Designing a three-helix minibinder against a molybdenum cofactor assembly chaperone

The target is the nitrate reductase molybdenum cofactor assembly chaperone from Oceanithermus, or possibly one domain of it. Its binding site poses a mixed chemical problem. Acidic side chains, which call for positive charge, stand close to methionine, proline, leucine and tyrosine, which offer greasy or aromatic surface. A binder has to answer both demands at once, with side chains that fit beside one another.

Target sequence: MFEALALAFTYPREGLLEALEAELERAPAGPARKAFARFVAEVKRLELARWEEVYTATLDMNPRLVPYIGYVVWGESYRRGEFLARLKQAMDRLDLDTAGELPDHLVPVLRYLARTDEPLPELLEVLEPALARIRKDLHALEATNPYLHLLDALLQQVPAPERRKT

Starting binder, 63 residues: SAERLLRRLRISFRLFENLVGRIEEDLVELARRLFREAEANPEDIEGVRSAIFFLRMLVARSR

Predicted structure:
């Protein structure tokens, strides 16, 4: 399901809605599919130009929401730089083209997760907390934003960080 | 297409201008110059993409 979620987090264009409807049809039944369906239903109501505006305001141009996982966790830092480098190396081994995006952006991260059986442990440690933080901030800003449903679908698919004796 | 990319640039720049008080003034001036150059030369696809990317990076780092 990570490939379908990666597609859904891409910039809106003609044909995207139809591709997402096809991915929804193939998704296994469960809470993630239900949340994904809600996202699809919400963006289906939007004309493309309006969907582009919602995307840009939510995922590109709001400092609290922009989904650079390493930035969400460590800010602008040497630690983020190390994380970017490790992600880039892992993505290169899978022949994953980031299409000009930074490796810790959610889209290449989800494509990486769709292609690997052994995700980087550092990514798994931070991904769910970072996404939960983005979701919380989006909800506080705009509780009716359709990307809340998409984040809910993703959060169903991402393992929680390892917890010992709890 | 070039037309779609220019539309994304214009949406991005409009939203960027709502955030200029959070961003260092020299970087704001650079962003405005890059926007004007890209808007004047929309056939330079890489220039338009670079302008969009620059705006996104300024916003991502303004937190």
């Amino acid at each position: 399901m990570f490939e379908a979620l990666a597609l859904a987090f891409t910039y809106p264009r003609e044909g995207l809605l139809e591709a997402l409807e096809a991915e929804l049809e193939r998704a296994p039944a469960g809470p993630a599919r239900k949340a994904f369906a809600r996202f699809v239903a919400e963006v289906k109501r939007l004309e493309l130009a309006r969907w582009e505006e919602v995307y840009t305001a939510t995922l590109d141009m709001n400092p609290r929401l922009v989904p650079y996982i390493g930035y969400v966790v460590w800010g602008e830092s040497y630690r983020r730089g190390e994380f970017l480098a490790r992600l880039k190396q892992a993505m290169d081994r899978l022949d994953l083209d980031t299409a000009g995006e930074l490796p810790d952006h959610l889209v290449p991260v989800l494509r990486y997760l769709a292609r690997t059986d052994e995700p980087l442990p550092e990514l798994l440690e931070v991904l769910e907390p970072a996404l939960a933080r983005i979701r919380k901030d989006l909800h506080a800003l705009e509780a009716t934003n359709p990307y809340l449903h998409l984040l809910d679908a993703l959060l169903q698919q991402v393992p929680a960080p390892e917890r010992r004796k709890t | 297409s070039a037309e779609r990319l220019l539309r994304r640039l214009r949406i991005s720049f409009r939203l960027f201008e709502n955030l200029v008080g959070r961003i260092e003034e020299d970087l704001v001036e650079l962003a405005r110059r890059l926007f004007r150059e890209a808007e004047a030369n929309p056939e330079d696809i890489e220039g338009v993409r670079s302008a969009i990317f620059f705006l996104r990076m300024l916003v991502a780092r303004s937190r």

On the target, the acids are E52, E53, D60, E76 and E101, and the less polar surface includes Y11, M61, P63, V66, Y68 and L102. The binder meets them with helix 1 and helix 3. None of these designs has been made or tested; the structures and the effects on binding are all computed. Each round is compared with the parent, meaning the best design so far.

Q: Round 1 makes R56E and M57L, neighbors on the binder's helix 3. In the parent, R56 forms salt bridges with target D60 and E101 and an H-bond to Y68, while M57 packs on Y68 and L102. Good or bad for predicted binding: R56E with M57L?

A: Bad, by a wide margin in the prediction, so the parent stays. The model no longer places the binder with confidence, so there are no new contacts to read. A likely reason is charge: E56 would bring a negative side chain to two target acids. M57L is a milder change, but its share can't be separated.

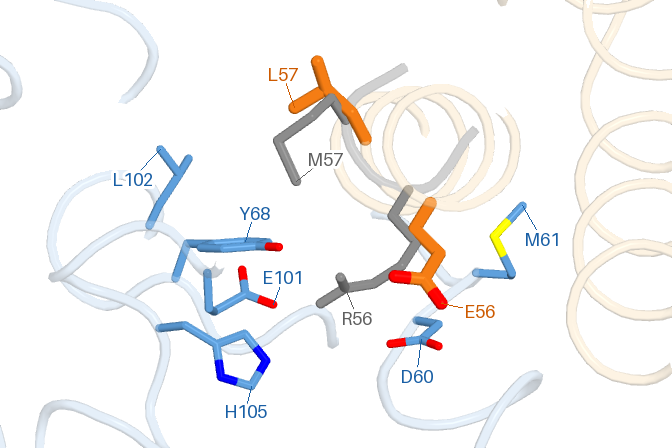
R56E and M57L laid onto the earlier design's pose, with the old side chains gray, the new ones orange, and target residues D60, M61, Y68, E101, L102 and H105 blue. These views use one predicted model apiece and draw its polar contacts as dashes; some don't hold up in repeat predictions, and the text doesn't count them.

Q: Round 2 makes R4N and S12A, both on helix 1. R4 has only a marginal contact with target L48, and S12 packs on M61. Do R4N and S12A make this a weaker binder of the target, by prediction?

A: No, a stronger one is predicted, and both mutations are carried forward. N4 has no lasting contact with the target, while A12 still packs on M61. Alanine lacks serine's hydroxyl, which may suit the methionine better, though the two mutations were not tried apart. Nearby, R7 now packs on E52, F16 on M61 and R22 on P63.

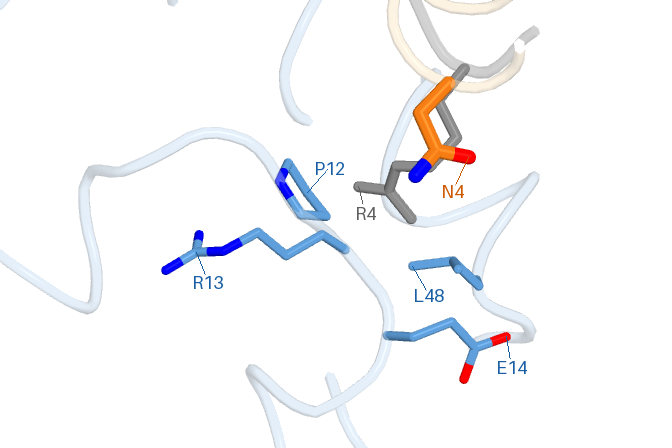
R4N, with target residues P12, R13, E14 and L48.

Q: Round 3 makes F16W on helix 1 and R56Q on helix 3. F16 packs on target M61; R56 holds its salt bridges with D60 and E101 and its H-bond to Y68. Will the target be bound less tightly after F16W and R56Q, according to the model?

A: Yes, much less tightly is the prediction, and the parent is kept. Again the binder has no reliable placement. Glutamine is polar but uncharged, so it can't replace the salt bridges, which probably matters here. Whether the larger ring of W16 also hurts is left open.

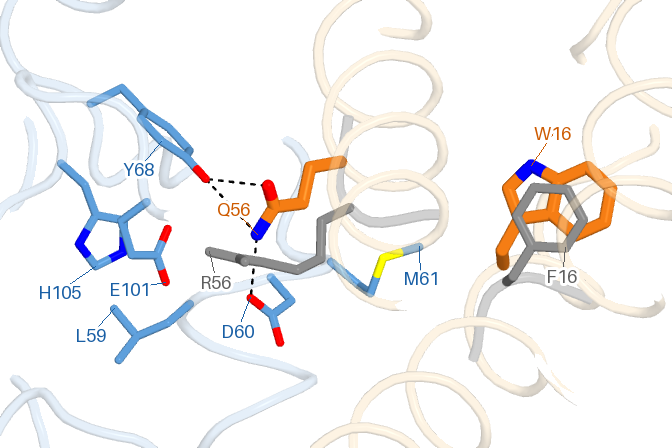
R56Q and F16W, with target residues L59, D60, M61, Y68, E101 and H105.

Q: Round 4 makes R14K on helix 1 and R56E on helix 3. R14 forms a salt bridge with target E53, and R56 has the contacts already described. Good or bad for predicted binding: R14K with R56E?

A: Bad, and again the predicted loss is large; neither mutation is kept. No trustworthy pose comes out. R14K preserves the positive charge, whereas R56E reverses one that faces D60 and E101, so the reversal is the likelier cause.

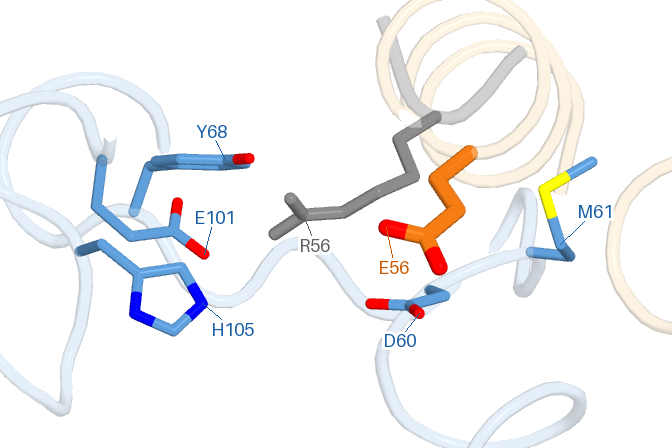
R56E laid onto the earlier design's pose, with target residues D60, M61, Y68, E101 and H105.

Q: Round 5 makes R8Y on helix 1 and R63H at the binder's C-terminal end. R8 packs on target Y11 and forms a salt bridge with D60. R63 packs on P63, R64 and V66 and pairs with D137. Do R8Y and R63H make a weaker binder, by prediction?

A: Yes, far weaker in the prediction, and the parent stands. The modelled complex is too uncertain to show what Y8 or H63 touches. Tyrosine could offer an aromatic ring to Y11 but no positive charge to D60, a plausible part of the loss. R63H may contribute too.

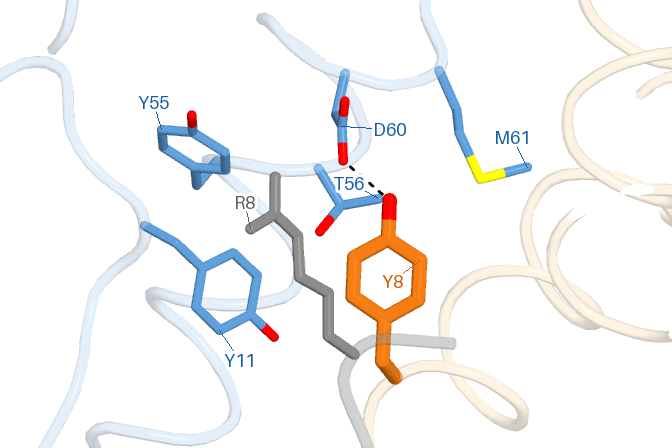
R8Y, with target residues Y11, Y55, T56, D60 and M61.

Q: Round 6 makes three mutations on helix 3: F53Y, R56S and R61L. F53 lies at the edge of the interface, with a slight contact to target G100. R56 pairs with D60 and E101, and R61 forms a salt bridge with E76. Will the target be bound less tightly after these three, according to the model?

A: Yes, far less tightly, the model predicts, and none is carried forward. The binder's position is not resolved with confidence. R56S and R61L together remove two positive charges that face target acids, which probably explains much of the loss, though the three mutations can't be ranked against one another.

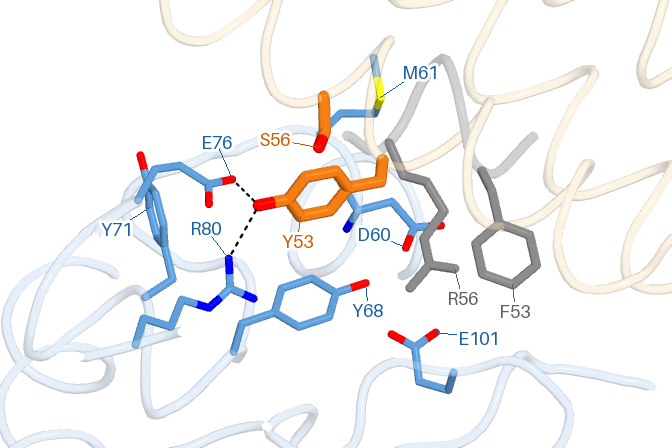
R56S and F53Y, with target residues D60, M61, Y68, Y71, E76, R80 and E101.

Q: Round 7 makes R56K on helix 3 and R63G at the C-terminal end. R56 has its salt bridges with target D60 and E101 and its H-bond to Y68; R63 packs on P63, R64 and V66 and pairs with D137. Good or bad for predicted binding: R56K with R63G?

A: Good, by prediction, and both mutations join the parent. K56 still packs on D60 and keeps both salt bridges, though the H-bond to Y68 is not seen. G63 makes only slight contact with P63 and Y71. The likely lesson is that lysine supplies the charge this spot needs. The contacts don't say why giving up R63 costs nothing overall.

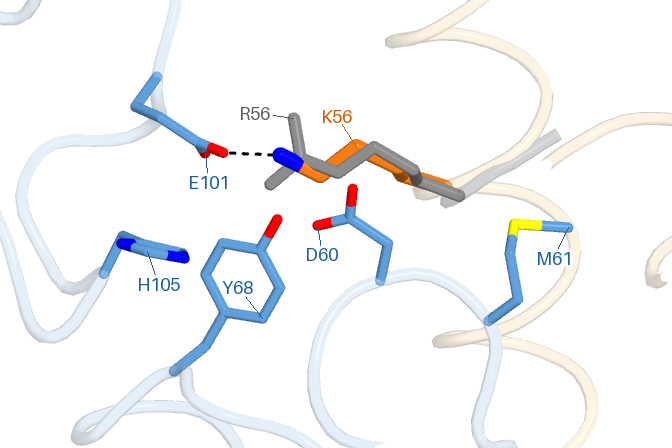
R56K, with target residues D60, M61, Y68, E101 and H105.

Q: Round 8 makes R8M and R22M, both on helix 1. R8 packs on target Y11 and pairs with D60; R22 packs on P63. Do R8M and R22M make a weaker binder, by prediction?

A: Yes, weaker is the prediction, and the parent is unchanged. M8 still packs on Y11 and M22 still packs on P63, but the salt bridge with D60 is gone. That missing charge pair is the clearest candidate for the loss. On helix 3, M57 also loses its packing on L102.

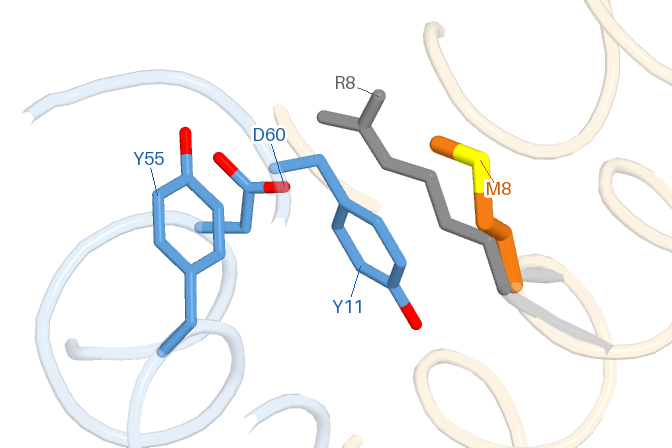
R8M, with target residues Y11, Y55 and D60.

Q: Round 9 makes I11R on helix 1 and S62T near the end of helix 3. I11 packs on target E52, E53 and T56, while S62 only grazes P63. Will the target be bound less tightly after I11R and S62T, according to the model?

A: Yes, less tightly, it predicts, and both are dropped. R11 does form salt bridges with E52 and E53, and T62 grazes P63 as S62 did. Yet R14 loses its own salt bridge with E53, F16 its packing on M61 and R22 its packing on P63. The new charge pairs seem partly to replace an old one while greasy contact is lost.

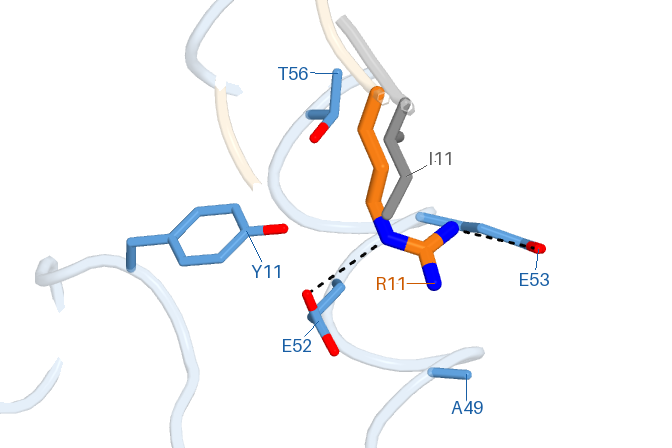
I11R, with target residues Y11, A49, E52, E53 and T56.

Q: Round 10 makes I11V and L15P, one turn apart on helix 1. I11 packs on target E52, E53 and T56; L15 packs on T56, A57 and M61. Good or bad for predicted binding: I11V with L15P?

A: Bad, with a large predicted drop, so the parent remains. V11 touches the same three residues as I11, but P15 keeps only M61. Proline fits poorly inside a helix because its backbone nitrogen has no hydrogen to give, which makes L15P the likelier culprit.

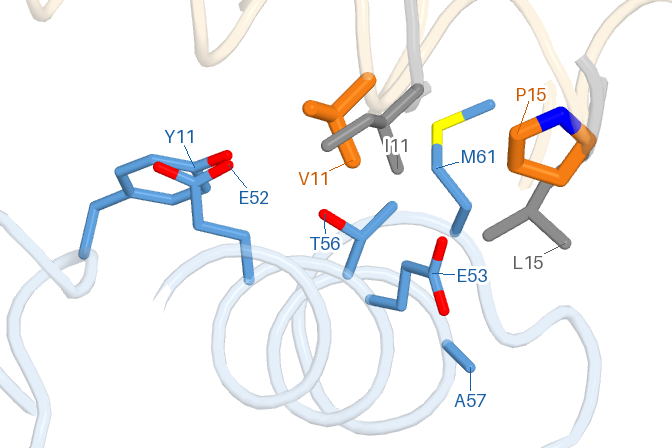
I11V and L15P, with target residues Y11, E52, E53, T56, A57 and M61.

Q: Round 11 makes A60I on helix 3 and G63R at the C-terminal end. A60 lies lightly against target V66, Y68 and Y71, and G63 lightly against P63 and Y71. Do A60I and G63R make a weaker binder, by prediction?

A: No, predicted binding is about the same, and the parent is not replaced. I60 now packs fully on V66, Y68 and Y71. R63 packs on V66 and Y71, and its side chain H-bonds to the backbone of P63. R22, however, loses its packing on P63. The contacts alone don't explain why these gains add up to so little.

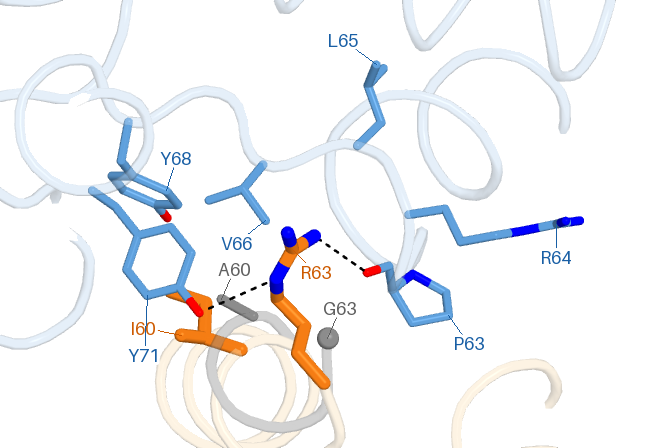
G63R and A60I, with target residues P63, R64, L65, V66, Y68 and Y71.

Q: Round 12 makes F16M on helix 1 and V59F on helix 3. F16 packs on target M61, and V59 packs on M61, N62 and P63. Will the target be bound less tightly after F16M and V59F, according to the model?

A: Yes, far less tightly is its prediction, and the parent holds. M16 has no lasting contact with the target, F59 keeps M61 and P63 but not N62, and R22 comes away from P63. The larger ring at 59 may crowd this patch, but the loss of F16 could matter as much.

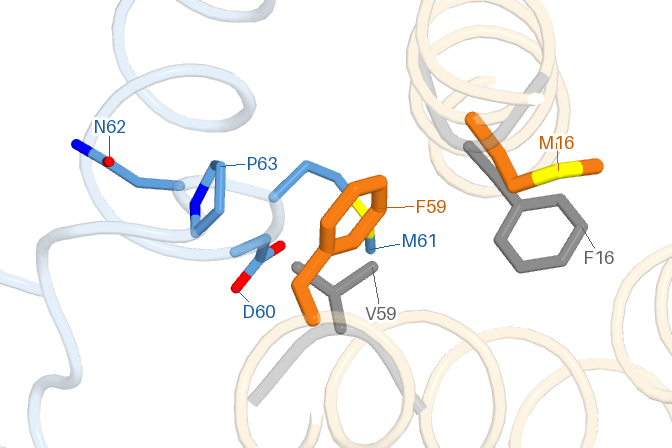
V59F and F16M, with target residues D60, M61, N62 and P63.

Q: Round 13 makes A12W and R22M on helix 1. A12 packs on target M61, and R22 packs on P63. Good or bad for predicted binding: A12W with R22M?

A: Bad, and strongly so in the prediction; neither is kept. W12 itself gains contact, packing on T56, D60 and M61 and H-bonding through its side chain to the backbone of D60. But I11 loses T56, F16 loses M61, and L19 moves from P63 to M61, while M22 has no stable contact. The bulky ring probably displaces its neighbors.

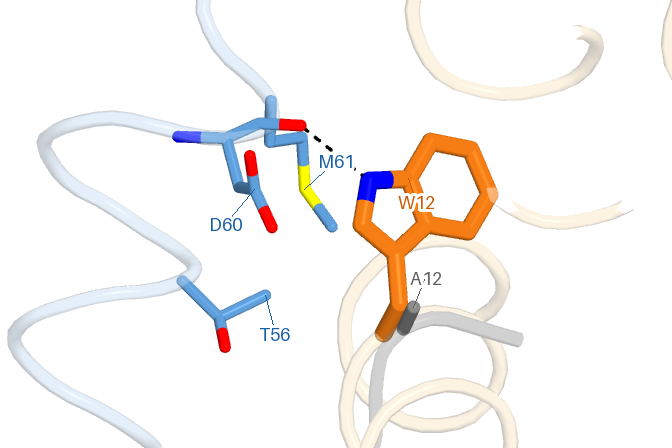
A12W, with target residues T56, D60 and M61.

Q: Round 14 makes L15A on helix 1 with F53L and A60H on helix 3. L15 packs on target T56, A57 and M61, F53 on L102, and A60 lies lightly against V66, Y68 and Y71. Do these three make a weaker binder, by prediction?

A: No, a stronger one is predicted, and all three are carried forward. A15 keeps only M61, and L53 still packs on L102. The side chain of H60 H-bonds to the backbone of L59, D60, N62 and L65 and packs on V66, P67 and Y68. A polar aromatic ring can do both jobs, so H60 is a likely source of the gain, though it was not tried alone. R49 also gains contact with A99.

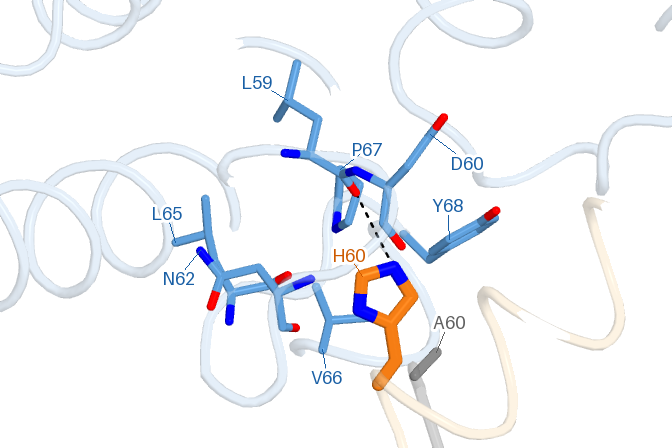
A60H, with target residues L59, D60, N62, L65, V66, P67 and Y68.

Q: Round 15 makes A12V and R22A on helix 1 and G63A at the C-terminal end. A12 packs on target M61; R22 packs on P63 but lies near the like-charged R64; G63 grazes P63. Will the target be bound less tightly after these three, according to the model?

A: Yes, less tightly, by its prediction, and the parent stays. V12 packs on D60 and M61 and A63 packs on P63, but A22 has no steady contact. F16 and L55 lose M61, and L19 loses P63. Extra bulk at 12 may again disturb the neighbors, though losing R22 could be to blame as well.

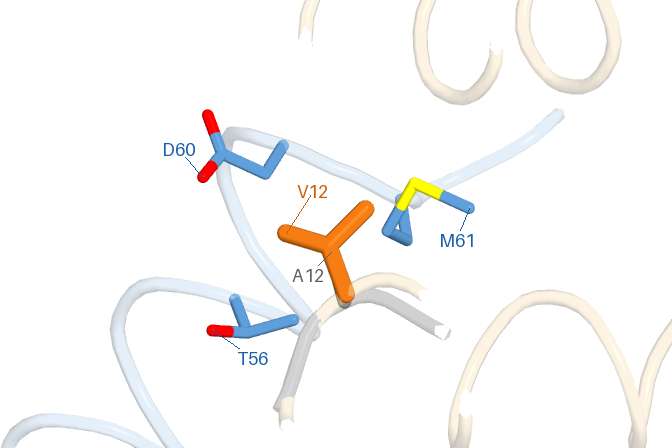
A12V, with target residues T56, D60 and M61.

Q: Round 16 makes R8A on helix 1 with R49E and L53F on helix 3. R8 packs on target Y11 and pairs with D60. R49 packs on A99 and its side chain H-bonds to the backbone there; L53 packs on L102. Good or bad for predicted binding: R8A, R49E and L53F?

A: Bad, with a large predicted loss, and none is adopted. A8 still touches Y11 but can't pair with D60, E49 has no steady contact, and F53 only grazes G100 and L102. The missing charge at 8 is a likely contributor, but the three effects can't be separated.

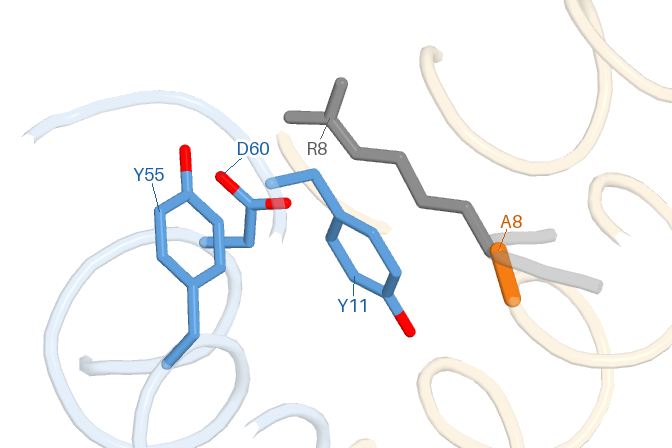
R8A, with target residues Y11, Y55 and D60.

The best design by prediction is therefore the parent from round 14, which carries R4N, S12A, L15A, F53L, R56K, A60H and R63G. It is predicted to bind far better than the starting binder.

Final binder: SAENLLRRLRIAFRAFENLVGRIEEDLVELARRLFREAEANPEDIEGVRSAILFLKMLVHRSG

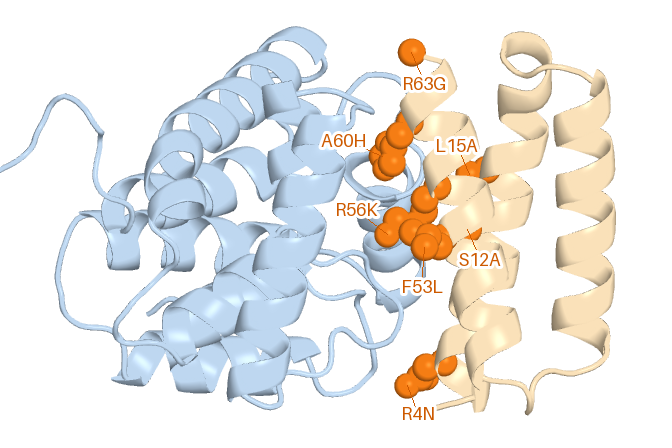
The whole final complex, with the target pale blue, the binder pale orange, and the side chains that differ from the start shown as orange spheres.

What does this target want from a binder? The predictions favor positive charge where helix 3 meets D60 and E101. At position 56, arginine and lysine both serve, while every round with glutamate, glutamine or serine there fares far worse, whatever accompanies it. Position 8 on helix 1 also favors arginine, which reaches both Y11 and D60: tyrosine, methionine and alanine all appear in losing rounds, always with companions. R7 with E52 and R61 with E76 complete the charge pairing in the final model.

Around M61 and P63, the predictions favor a close-fitting greasy surface. Position 12 appears to want a small residue, since alanine comes with a gain and valine and tryptophan with losses. Alanine is also accepted at 15, where proline is best avoided. F16, L19 and V59 are worth keeping, as is I11, where adding a charge doesn't pay. R22 lies against P63, and each round that replaces it loses, though never on its own.

Position 60 seems to reward a side chain that can both H-bond and pack, as histidine does; isoleucine packs well but brings no predicted gain. Position 63 can be glycine. Above all, the predictions warn against judging a mutation by its own new contacts: R11 and W12 both gain them while their neighbors lose their hold.